# A nanobody against a Parcubacteria plasmid stabilization protein

The target is a plasmid stabilization protein from the Parcubacteria group.

Target sequence: MHRKLLFLHLSENDAREIAAYIADDNPTAAQRFRAAFGETTELLLRMPHIGSLRVSGKLALEDIRVVPVKDFERYFIFYRPIDEDIEIVRVLHGARDYASPF

Starting nanobody, numbered sequentially rather than by an antibody scheme: QVQLQESGGGLVQAGDSLRLSCTTSGSIYGIYRMGWFRQAPGEEREFGASIDIFGTTKYADSVKGRFTISRDNAKNTVYLQMNSLKAEDTAVYYCAATSGFNARRASDYDYWGQGTQVTVSS

Predicted complex (target, then binder):
């Protein structure tokens, strides 16, 4: 039995939209983003508490953690360890307004 | 718990096409990678194709160029379009899913469907 990576559908859409946005300008960079994203989520499966705990008025009760995507450090994975698994909640650019997505 | 249900199997003639579907249910979550394996009588499950959340595909050499994996995210469904079918493609086809980034073997997959029979006659 091993730890699973569970994507809320909004987080899947987030990741796809980011990859598509990058691809519009630089298809090679988009391929690197996709690989870096997978590498980052593999790290979360091994070290679920490595991300920084994020606390805000909306997030205080959710135990949300944040890691940057490897090599794409302006993009962040928001996730929560739950039992033995990892729930991916959002994937966002650091310059975006976070008040609405949560 | 994620549940996978295959459909679309059947009996066809060599040279025909067939489209398999795999629908995900029983969960509010998506899974990183979905794939198709197949198992002929007396053999182990063999990797066929996979697709991740970005649409990145991988294929076994034996099916490359003839099979196409795709996904419809709105329907939570993954498809396997099988063209130019040969008798050697006769097998039970299994849909599978995994959280692993570099999943290449059946042992890397966490979720499995019940399988659908594809039979290609001469």
């Amino acid at each position: 039995m091993h730890r699973k990576l569970l994507f809320l559908h909004l987080s899947e859409n987030d990741a796809r939209e980011i990859a598509a946005y990058i691809a519009d300008d630089n298809p090679t960079a988009a391929q690197r983003f996709r690989a870096a994203f997978g590498e980052t989520t593999e790290l979360l499966l091994r070290m679920p508490h490595i991300g920084s705990l994020r606390v805000s008025g909306k997030l205080a009760l959710e135990d949300i953690r944040v890691v940057p995507v490897k090599d794409f450090e302006r993009y962040f994975i928001f996730y929560r360890p739950i039992d033995e698994d990892i729930e991916i909640v959002r994937v966002l650019h650091g310059a975006r307004d976070y008040a609405s997505p949560f | 718990q994620v549940q996978l249900q295959e459909s679309g199997g059947g009996l066809v003639q060599a040279g025909d096409s067939l489209r398999l579907s795999c629908t995900t249910s029983g969960s509010i979550y998506g899974i990183y990678r979905m794939g198709w394996f197949r198992q002929a009588p007396g053999e182990e499950r063999e990797f066929g194709a996979s697709i991740d959340i970005f649409g990145t595909t991988k294929y076994a050499d034996s099916v490359k160029g003839r099979f196409t994996i795709s996904r419809d995210n709105a329907k939570n469904t993954v498809y396997l379009q099988m063209n130019s079918l040969k008798a050697e493609d006769t097998a039970v086809y299994y849909c599978a899913a995994t959280s692993g980034f570099n999943a290449r073997r059946a042992s890397d997959y966490d979720y499995w469907g019940q399988g659908t029979q594809v039979t290609v006659s001469s």

Nothing here is measured in a laboratory: both the structures and the verdicts on each mutation are computed predictions.

## CDR1 and the target's N-terminal strand

The first candidate makes the nanobody mutations G30Y and Y32W, and the calculation strongly disfavors it, leaving the starting design as the reference. Y30 keeps glycine's backbone hydrogen bond with target F7 and adds packing on H9 and E12. W32 reaches target F37 as well as F7 and G38, while framework N73 switches its hydrogen bond from target R16 to E12. These contacts do not explain the decline, though two enlarged side chains may crowd the loop.

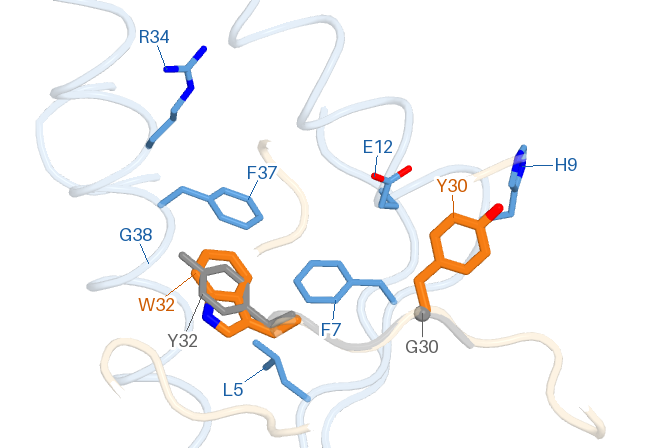
G30Y and Y32W near target F7, H9, E12, F37 and G38, with old side chains gray, new ones orange and target residues blue. These views use one predicted model apiece and draw its polar contacts as dashes; a bond that most other predictions lack is treated as absent in the text.

Combining I28G with Y29F is also heavily disfavored. In the reference, the I28 backbone hydrogen-bonds to target H9, and Y29 lies against target L6, F7, L8 and E87, hydrogen-bonding to the last. The candidate has no reliable placement, so the effects of a more flexible backbone and a missing hydroxyl cannot be separated.

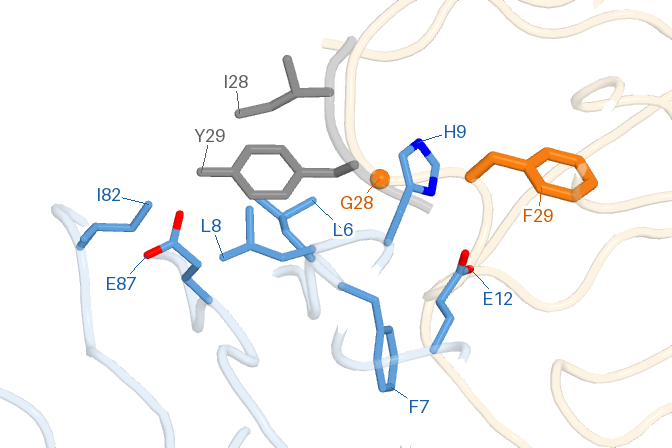
I28G and Y29F overlaid on the reference pose, near target L6, F7, L8, H9 and E87.

G30T with Y111W is favored by the calculation and becomes the reference. T30 preserves the backbone pairing with target F7 and now touches and hydrogen-bonds to E12, a carboxylate well suited to a small hydroxyl donor. In CDR3, the broader ring of W111 covers target L6 in addition to K4. Either mutation could account for the gain.

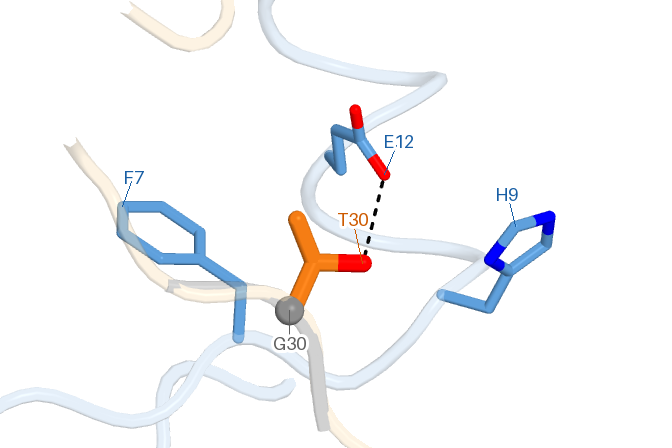
G30T beside target F7, H9 and E12.

## The helical face and its margins

The calculation strongly disfavors Y29S with F54Q. Nanobody F54 ordinarily nestles among target A15, R16, A19, F33, R34 and F37, a largely nonpolar patch on the helices. Glutamine is probably too polar there, and serine too small to replace the Y29 ring. No dependable binding mode emerges.

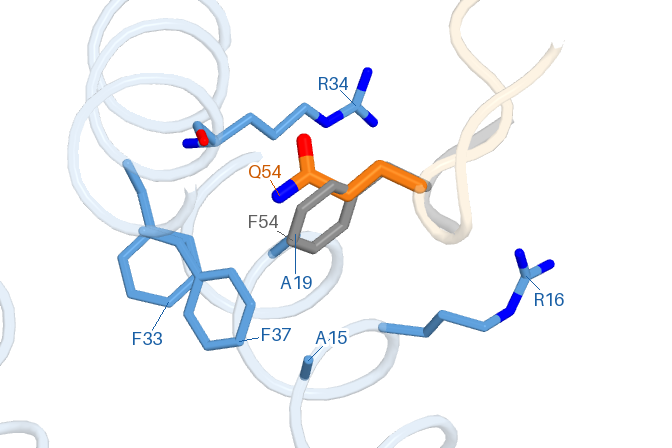
F54Q superimposed on the reference pose, among target A15, R16, A19, F33, R34 and F37.

N102Q and S107E together leave the prediction essentially unchanged, and neither is kept. Before and after, these CDR3 positions only graze target E42 and H2, respectively, which probably explains the indifference.

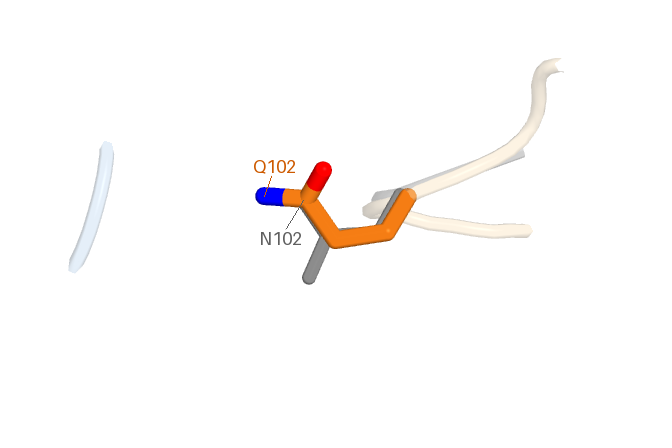
N102Q, with no target residue near enough to be drawn.

A candidate carrying I53L and G55S is disfavored. Leucine still rests on target F7 and E12, but the backbone hydrogen bond from position 53 to target R16 disappears. Neither glycine nor serine at 55 makes a lasting contact. Altered branching at 53 or reduced flexibility at 55 could be reshaping CDR2.

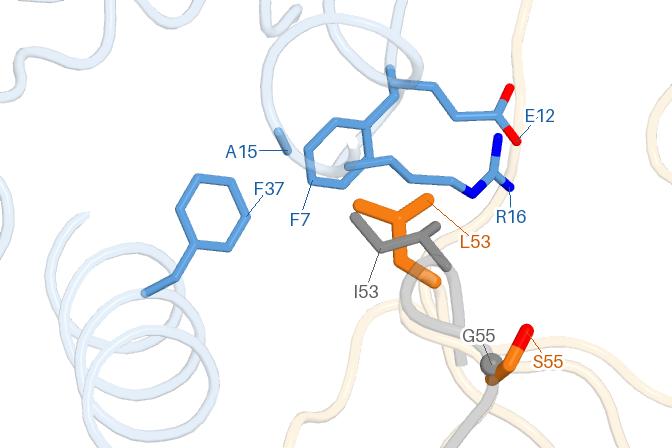
I53L and G55S near target F7, E12, A15, R16 and F37.

## Along the edge of the strand

Y29R paired with S99Y is sharply disfavored, and the model cannot settle on a pose. Nanobody S99 sits against target K4 and L5 and hydrogen-bonds to the L5 backbone, a close approach that tyrosine is unlikely to reproduce. Arginine at 29 could in principle pair with target E87, but gives up the ring that covers the neighboring leucines.

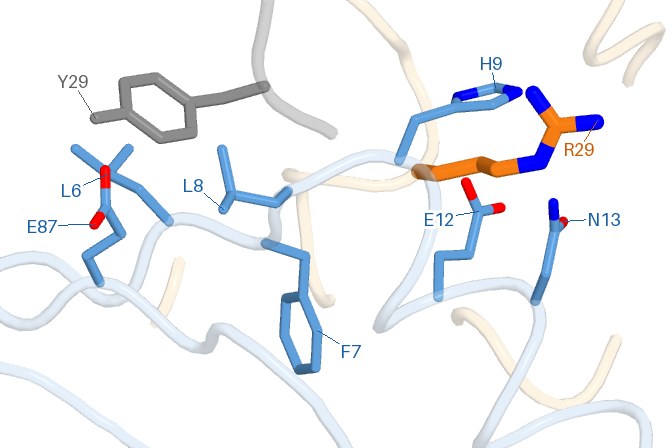
Y29R laid onto the reference pose, near target L6, F7, L8 and E87.

The calculation favors I28V with T98S, and this candidate takes over as the reference. Valine retains isoleucine's contact with target L8 and adds a backbone-to-backbone hydrogen bond with H9. Position 98 has no persistent target contact in either form, although nanobody F101 now reaches target E39. The smaller side chains may let the loops seat more closely, but their contributions are not isolated.

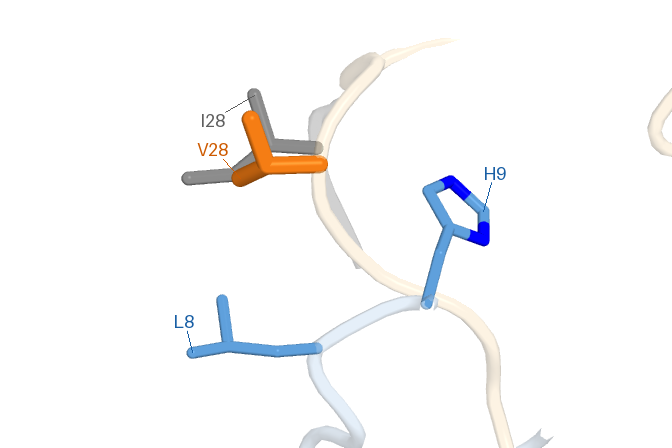
I28V beside target L8 and H9.

I53N with S99D is disfavored by a wide margin and yields no trustworthy complex. Asparagine removes the hydrophobic surface that I53 offers target F7. Aspartate brings a charge to where S99 meets target L5 and L45 and the L5 backbone, which may cost more than nearby K4 can repay.

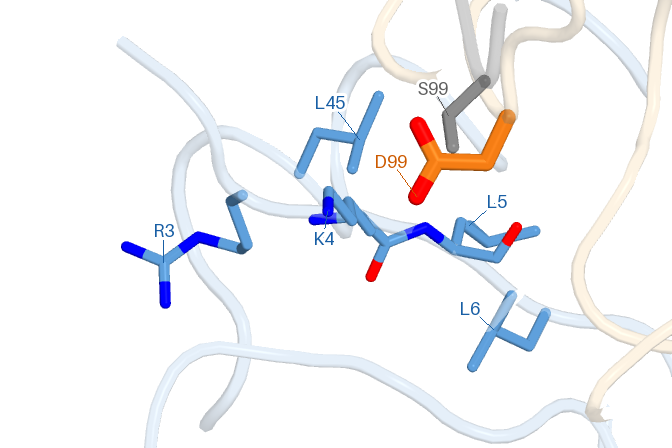
S99D overlaid on the reference pose, near target K4, L5, L6 and L45.

S27N combined with Y29F is strongly disfavored as well. The nanobody shifts position, and the backbone hydrogen bond from residue 27 to target H9 is lost. F29 leaves the site formed by target L6, L8 and E87 and merely brushes target S52 and R54. Which mutation prompts the move is unclear.

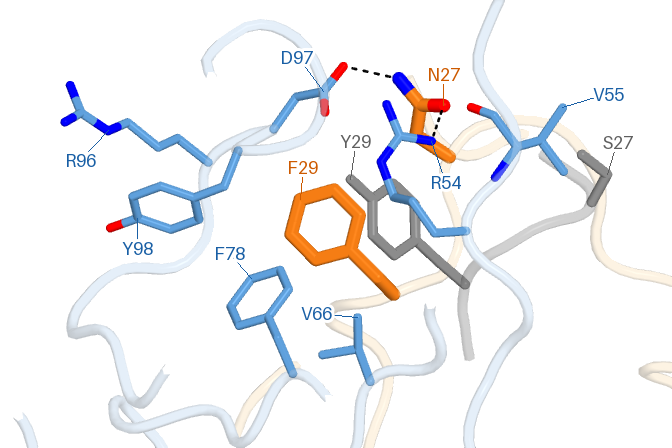
S27N and Y29F, with the previous binder laid onto the new pose, near target R54, V55, V66 and F78.

## The hydrophobic contacts and their neighbors

The pair I53V and D110G is disfavored by the calculation. Valine contacts the same target residues as isoleucine, F7 and E12, with less nonpolar surface. Glycine gives up the hydrogen bond from D110 to target H2 and only skims K4. Either loss could matter.

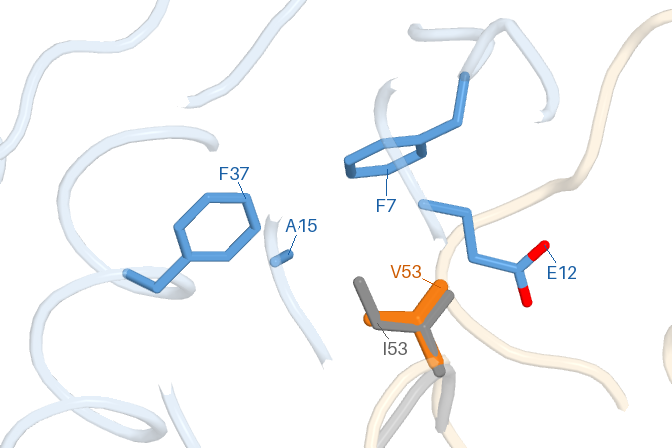
I53V near target F7, E12, A15 and F37.

S27H with F54M is heavily disfavored, with no convincing pose. Methionine is hydrophobic but lacks the flat, rigid ring that F54 presents to target F33 and F37. Histidine also adds bulk where the S27 backbone meets target H9, so the decline cannot be assigned to the helical patch alone.

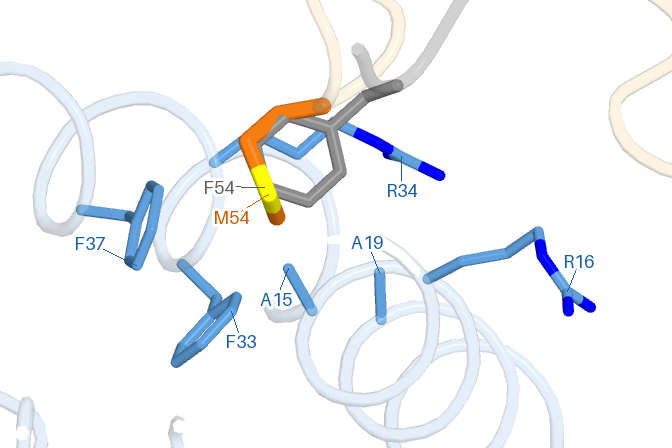
F54M with target A15, R16, A19, F33, R34 and F37.

The calculation weighs strongly against Y32D with S99W, and the placement is again uncertain. Aspartate replaces a ring resting on target F7 with a charge. Tryptophan probably overfills the space that S99 occupies beside target L5.

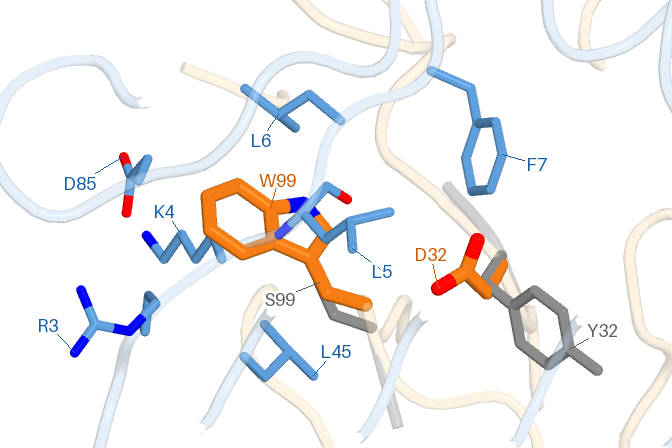
Y32D and S99W superimposed on the reference pose, near target K4, L5, L6, F7 and L45.

Y29G together with F54R is likewise strongly disfavored and leaves the pose unresolved. Glycine removes all side-chain packing on target L6 and L8, while arginine introduces positive charge into a nonpolar patch bordered by target R16 and R34. Both are plausible liabilities.

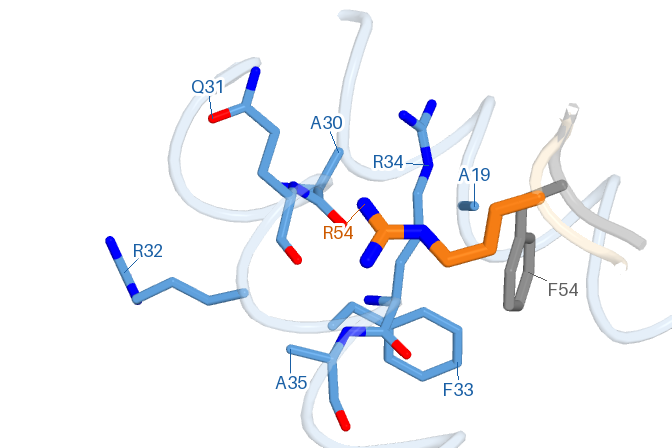
F54R laid onto the reference pose, near target A19, F33, R34 and A35.

## CDR3 and the acidic side of the helix

Y29F with F101Y is neither favored nor disfavored, so the reference stands. F29 stays against target L6, L8 and E87 without the hydrogen bond to E87. Y101 reproduces phenylalanine's contacts with target A35, G38, E39 and E42. The hydroxyl at 29 thus appears dispensable here, which casts suspicion on I28G and S27N in the earlier Y29F candidates, although the backgrounds differ.

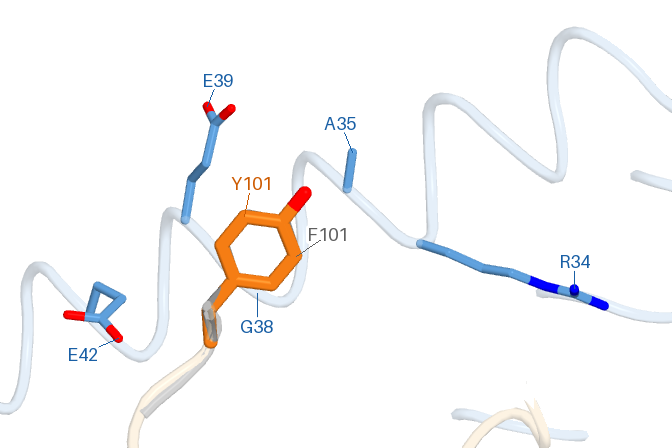
F101Y beside target R34, A35, G38, E39 and E42.

S99M with D110N is disfavored by a large margin, and no reliable complex is predicted. Methionine cannot make serine's side-chain hydrogen bond to the target L5 backbone and needs more room. Asparagine removes the charge from the residue that engages target H2, a possible additional cost.

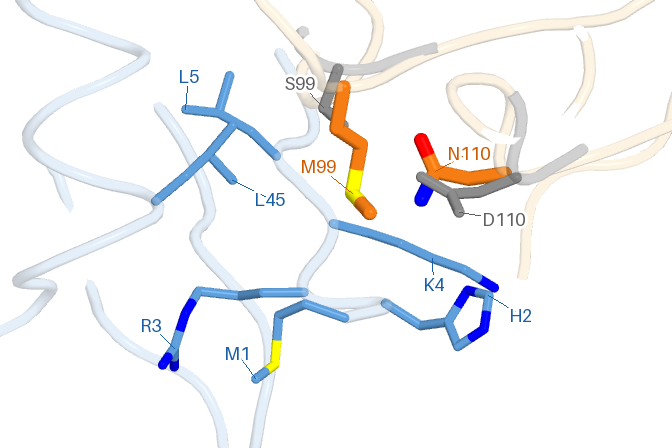
S99M and D110N overlaid on the reference pose, near target H2, K4, L5 and L45.

G55D with G100R is favored by the calculation and becomes the new reference. G55 had no stable contact, and G100 only brushed target E42 and L45. Now D55 forms a salt bridge with target R16, and R100 lies along target E42 and forms another. Nanobody Y32 also gains packing on target G38 and T41 and a hydrogen bond to the G38 backbone. Complementary charge is a likely explanation, though neither mutation is tested alone.

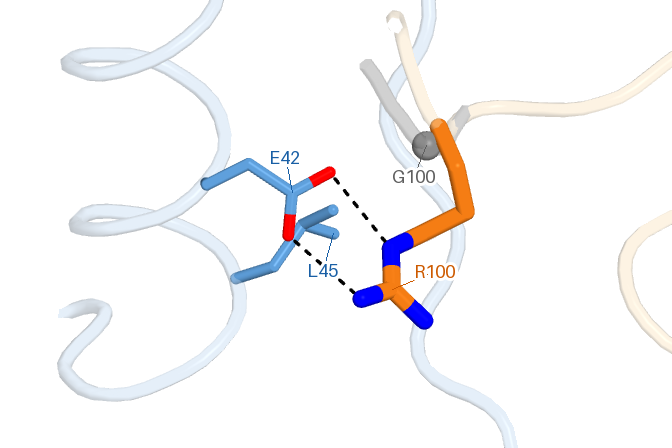
G100R beside target E42 and L45.

## What the target wants

The best design carries I28V, G30T, G55D, T98S, G100R and Y111W. The calculation favors it strongly over the start and models its interface with confidence.

Final sequence: QVQLQESGGGLVQAGDSLRLSCTTSGSVYTIYRMGWFRQAPGEEREFGASIDIFDTTKYADSVKGRFTISRDNAKNTVYLQMNSLKAEDTAVYYCAASSRFNARRASDYDWWGQGTQVTVSS

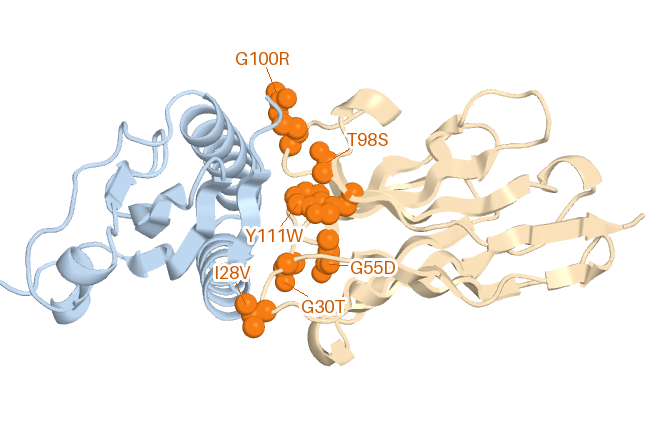
The final complex, with the target pale blue, the nanobody pale orange and the side chains that differ from the start as orange spheres.

Because mutations are tested in pairs, individual preferences remain inferences. The predictions favor a binder that follows the target's N-terminal strand closely, with backbone hydrogen bonds from V28 to target H9 and from T30 to target F7. A small hydroxyl side chain suits position 30, facing target E12, and position 99, against the target L5 backbone. Every candidate with a larger or charged residue at 99 fares much worse.

They also favor aromatic rings on the target's nonpolar surfaces: tyrosine or, in one setting, phenylalanine at 29 over target L6 and L8, tyrosine at 32 against target F7, and phenylalanine at 54 by target F33 and F37. Isoleucine is preferred at 53, either phenylalanine or tyrosine serves at 101, and tryptophan at 111 covers target K4 and L6.

Around this core, the predictions favor matched charges, with aspartate at 55 for target R16 and arginine at 100 for target E42, and they support keeping D110 by target H2. They argue against replacing the rings at 29, 32 and 54 with small, flexible or charged residues, and against adding bulk at 27, 30 or 99, where the nanobody runs close to the target's strand.